# Design review: a minibinder for an IrrE N-terminal-like domain

This site on an IrrE N-terminal-like domain-containing protein from Pseudomonadaceae poses a mixed chemical problem. An exposed strand edge offers backbone hydrogen bonds, while the surrounding surface sets hydrophobic side chains beside charged ones, which are costly to bury without a partner. All structures and outcomes here come from computation, not experiment.

Target sequence: MIVSTQKAVEFAKQALQLAWDGNLPVKPEVIAQALVVFKKDDATGAVENVPIRVRRQNSFSLGTASGQASLENTSEGWAYFCDYNGDEISYRNRFTVAHELGHVLLRHVHEGKNRLRDSTFGNSDPVERAANTFAAELIMPEQKVREMFIGSPTVQQLAEAFGVSNAAMSYRLQNLGLVR

Starting binder, 76 residues: MSDDDIGVVVPRGREDEGRRVYEEILEVLAEYFRENPEKREAFREYKERNPDLAGNLNSPEQIRELLREFEEELER

Mutations are always in the binder. Each variant is compared with the baseline, the best design so far.

## The loops and the paired strand

With isoleucine 6 to valine and leucine 53 to aspartate, the modelled interface improves greatly. Position 6 still only grazes the target, and position 53 stays against target Lys7, where an acid plausibly suits the positive charge. Binder Asp52 gains a hydrogen bond to target Thr5, and binder Asn56 gains bonds to target Gln14 and Val104. Neither mutation can be credited alone, and both enter the baseline.

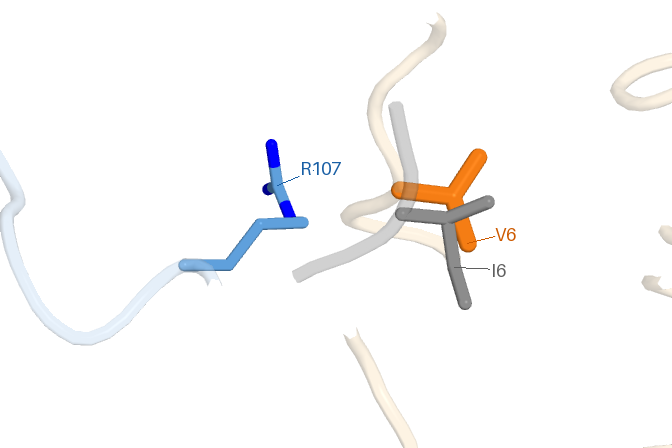
Isoleucine 6 to valine near target Arg107, with the old side chain gray, the new one orange and the target blue. Dashes in these pictures mark polar contacts in a single prediction; a bond that most other predictions lack is treated as absent in the text.

Glycine 7 to tryptophan with asparagine 58 to leucine is predicted to be harmful. The indole lies against target Val37, Lys39 and Tyr80, but position 58 leaves target Gln14 and Leu18, and binder Asn56 loses its bond to that glutamine. These losses may outweigh the added packing.

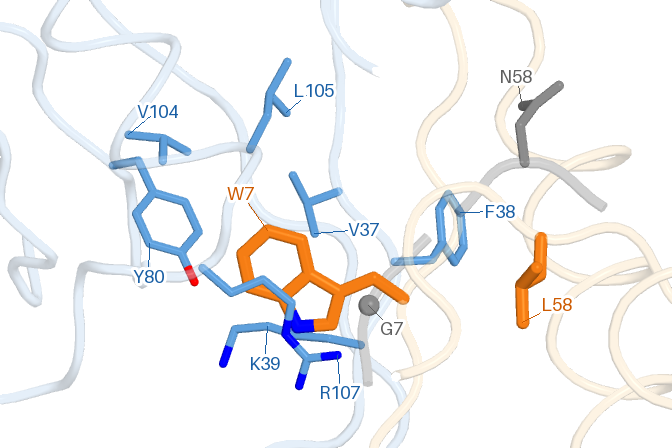
Glycine 7 to tryptophan and asparagine 58 to leucine, with target Val37, Lys39 and Tyr80.

The modelled interface deteriorates sharply with glutamate 15 to arginine and leucine 57 to isoleucine. Position 15 trades target Phe38 for Val36, while position 57 loses target Phe11. Isoleucine's branching near the backbone may disturb the loop, though the charge reversal could also be responsible.

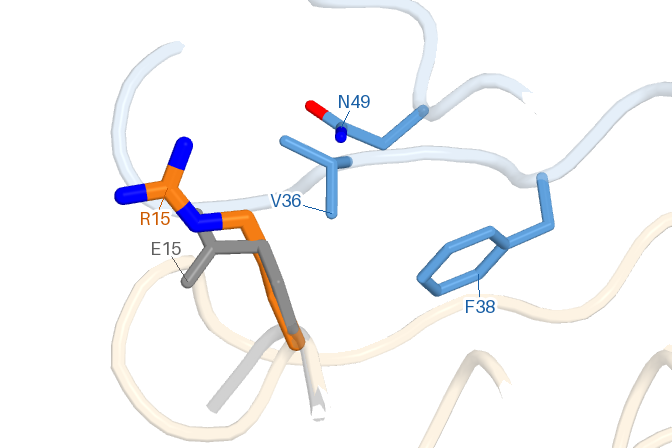
Glutamate 15 to arginine near target Val36, Phe38 and Asn49.

Combining glycine 7 to tyrosine with aspartate 52 to phenylalanine is predicted to be very harmful. The tyrosine hydrogen-bonds to target Tyr80 and Val104, but position 52 exchanges its contacts with target Thr5, Lys7 and Ala8 for a backbone bond to target Arg107. The binder shifts, suggesting that the original pose accommodates at least one ring poorly.

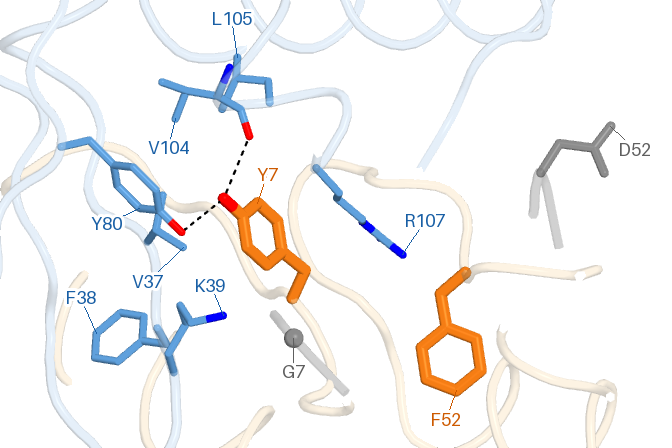
Glycine 7 to tyrosine and aspartate 52 to phenylalanine, with target Tyr80, Val104 and Arg107 and the old binder superposed on the new pose.

Valine 6 to aspartate and valine 9 to tryptophan make the modelled interface deteriorate severely. Binder Asp6 meets target Arg107, and the indole reaches beyond target Leu35 and Leu105 to Phe11 and Gln14. However, binder Asp5 loses its salt bridge to target Arg107, and binder Asn56 its bonds to target Gln14 and Val104. The ring may be crowding out polar contacts.

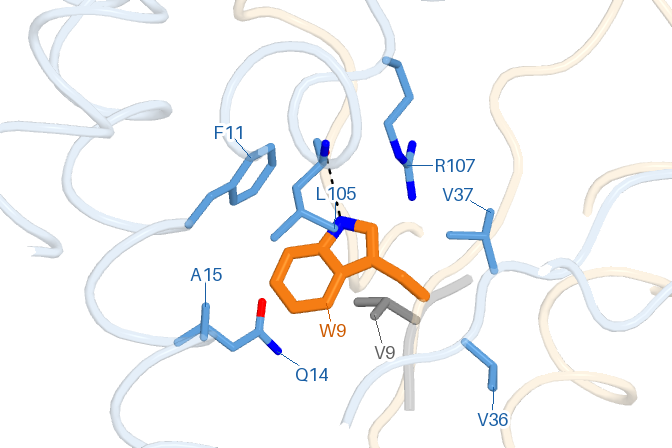
Valine 9 to tryptophan among target Phe11, Gln14 and Leu105.

Aspartate 53 to proline plus asparagine 56 to valine is predicted to be strongly harmful. Proline lets go of target Lys7, and valine rests on target Phe11 without the former hydrogen bonds to target Gln14, Val104 and Leu105. Both residues restrict backbone geometry, so either could reshape the loop.

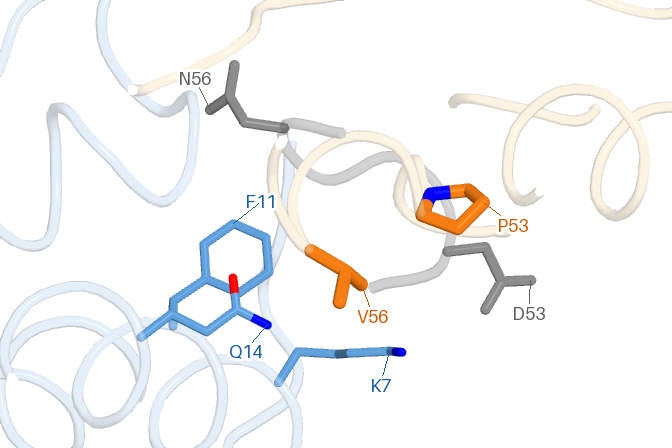
Aspartate 53 to proline and asparagine 56 to valine near target Lys7, Phe11 and Gln14, with the old binder superposed on the new pose.

## The aromatic patches and their surroundings

With glycine 18 to tyrosine and leucine 57 to glycine, the modelled interface deteriorates markedly. The new ring reaches target Phe38, but position 57 no longer covers target Phe11, and binder Asn56 loses backbone bonds to target Gln14 and Leu105. The leucine may help hold its loop in place.

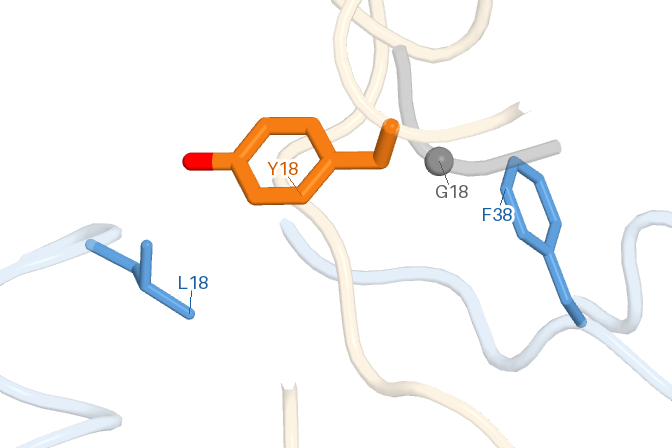
Glycine 18 to tyrosine with target Leu18 and Phe38.

Methionine 1 to asparagine with arginine 19 to isoleucine is predicted to be harmless, without benefit, so the baseline stands. Contacts with target His110 and Val47 disappear and so seem dispensable, while isoleucine keeps position 19 against target Phe38.

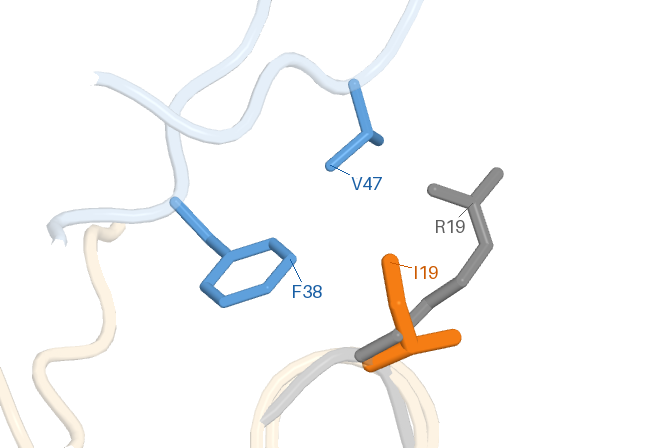
Arginine 19 to isoleucine beside target Phe38 and Val47.

## Around target Arg107

Aspartate 5 to serine and asparagine 58 to aspartate are together predicted to be very harmful. Neutral serine cannot keep the salt bridge to target Arg107, and position 58 loses target Gln14 and Leu18, perhaps because a charge is unwelcome beside leucine. Either loss could explain the result.

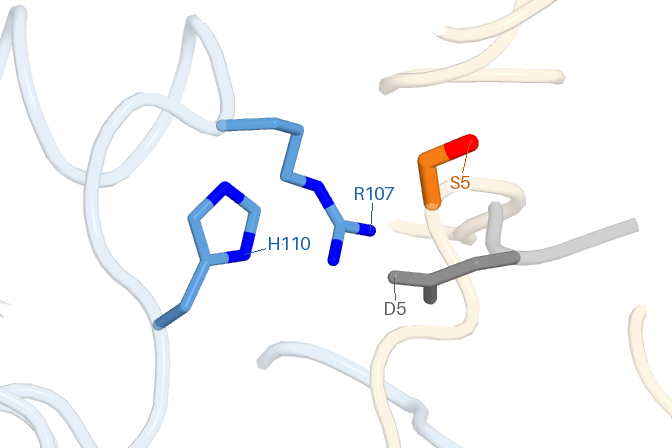
Aspartate 5 to serine near target Arg107 and His110.

With glycine 7 to glutamate and asparagine 56 to alanine, the modelled interface improves. Glutamate lies along target Val37 and Lys39, hydrogen-bonds to target Tyr80 and forms a salt bridge with target Arg107. Alanine gives up the asparagine's side-chain contacts but keeps the backbone bonds to target Gln14 and Leu105. The acid plausibly supplies the gain, although no variant isolates it. Both mutations join the baseline.

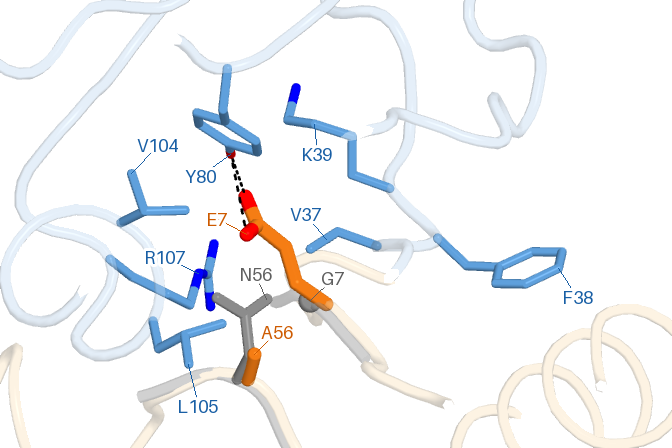
Glycine 7 to glutamate and asparagine 56 to alanine, with target Tyr80, Leu105 and Arg107.

Glycine 55 to alanine with glutamate 65 to tyrosine is predicted to be harmful. Alanine settles against target Phe11 and Leu106, tyrosine removes a like charge near target Glu10, and binder Asp53 gains a salt bridge to target Lys7. These favorable-looking contacts do not explain the outcome.

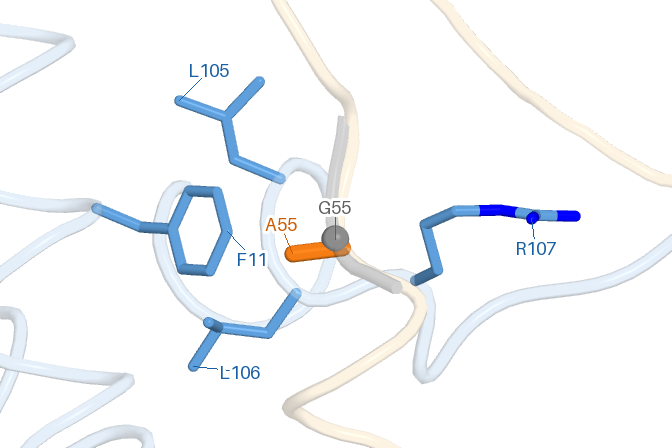
Glycine 55 to alanine among target Phe11, Leu105, Leu106 and Arg107.

Isoleucine 25 to valine and aspartate 52 to alanine leave the modelled interface essentially unchanged and are not kept. Position 25 has no lasting target contact in either form. Alanine loses the hydrogen bond to target His108 and only brushes nearby residues, suggesting that this bond contributes little.

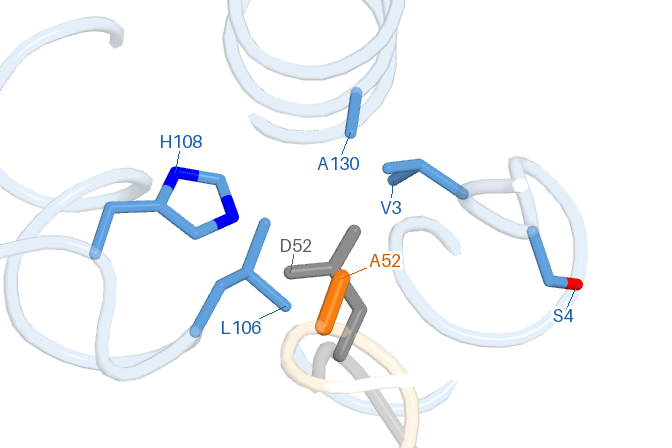
Aspartate 52 to alanine near target Val3, Leu106 and His108.

## Along the target's strands

The variant with tyrosine 22 to glutamate and proline 51 to valine is predicted to be severely harmful. In the baseline, the tyrosine covers target Phe38 and Val47, and the proline touches target Met1. The variant cannot be placed reliably, so its contacts are unknown, but a charge facing that hydrophobic patch is one possible cause.

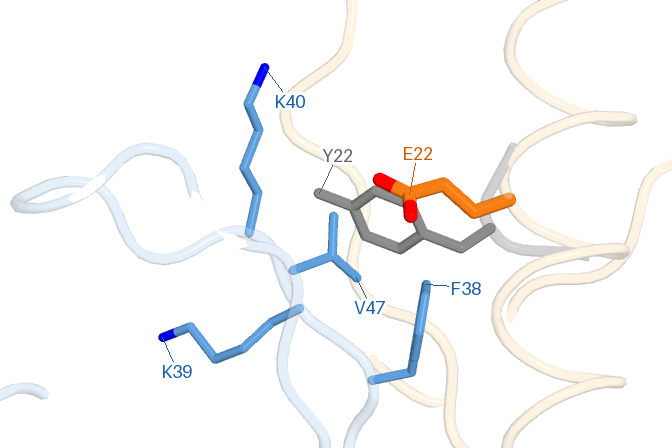
Tyrosine 22 to glutamate with target Phe38, Lys40 and Val47.

The modelled interface deteriorates steeply with glutamate 7 to aspartate and glycine 55 to isoleucine. The shorter acid forms salt bridges with target Lys39 and Arg107 but loses target Tyr80. Isoleucine presses against target Phe11 and Leu105, while binder Ala56 loses its backbone bonds. Together with the earlier alanine variant, this suggests that position 55 may need glycine's small size or flexibility.

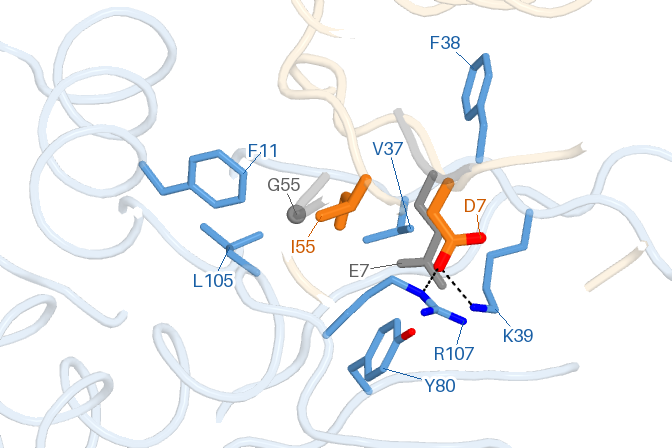
Glutamate 7 to aspartate and glycine 55 to isoleucine, with target Phe11, Lys39, Tyr80 and Arg107.

Serine 2 to aspartate with arginine 19 to phenylalanine is predicted to be neutral and is not carried forward. Position 2 loses a glancing contact with target Lys40, and the new ring only skims target Phe38, consistent with both positions being peripheral.

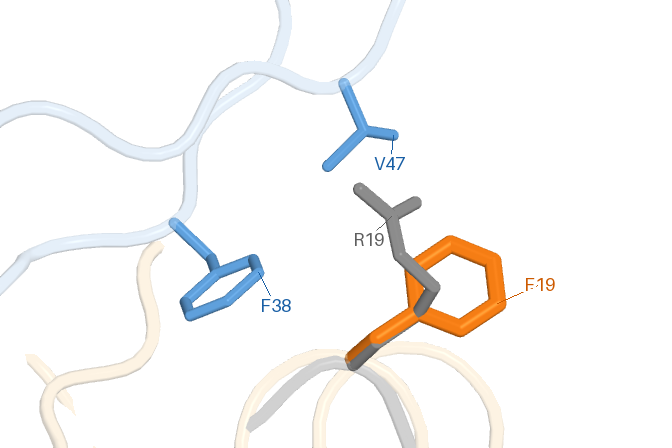
Arginine 19 to phenylalanine beside target Phe38 and Val47.

## The whole interface

The best design carries isoleucine 6 to valine, glycine 7 to glutamate, leucine 53 to aspartate and asparagine 56 to alanine. Its interface is confidently modelled and greatly improved over the start.

Final sequence: MSDDDVEVVVPRGREDEGRRVYEEILEVLAEYFRENPEKREAFREYKERNPDDAGALNSPEQIRELLREFEEELER

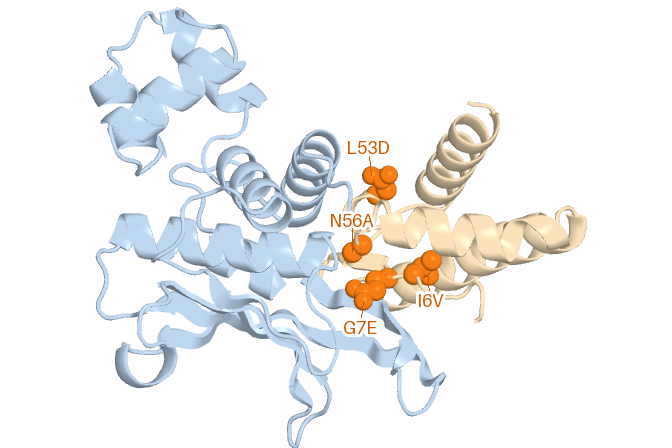
The final complex, with the target pale blue, the binder pale orange and the mutated side chains as orange spheres.

The predictions favor a binder strand whose Val8 and Val10 pair with target Phe38 and Val36, with a compact hydrophobic residue at position 9. They favor acids facing the target's positive charges: binder Asp5 and Glu7 at target Arg107, the glutamate also reaching target Tyr80, and binder Asp53 near target Lys7. Hydrophobic cover comes from binder Tyr22 on target Phe38 and binder Leu57 on target Phe11. Nearby, the favored binder loop keeps Gly55, Asn58 and the backbone bonds of position 56, where alanine suffices. Binder positions 1, 2, 19 and 25 appear tolerant.

Because the mutations come in pairs, these assignments remain inferences. The predictions weigh against removing the acid at position 5, stripping cover from the target's phenylalanines, and adding bulk that gains packing at the expense of the loop's backbone hydrogen bonds.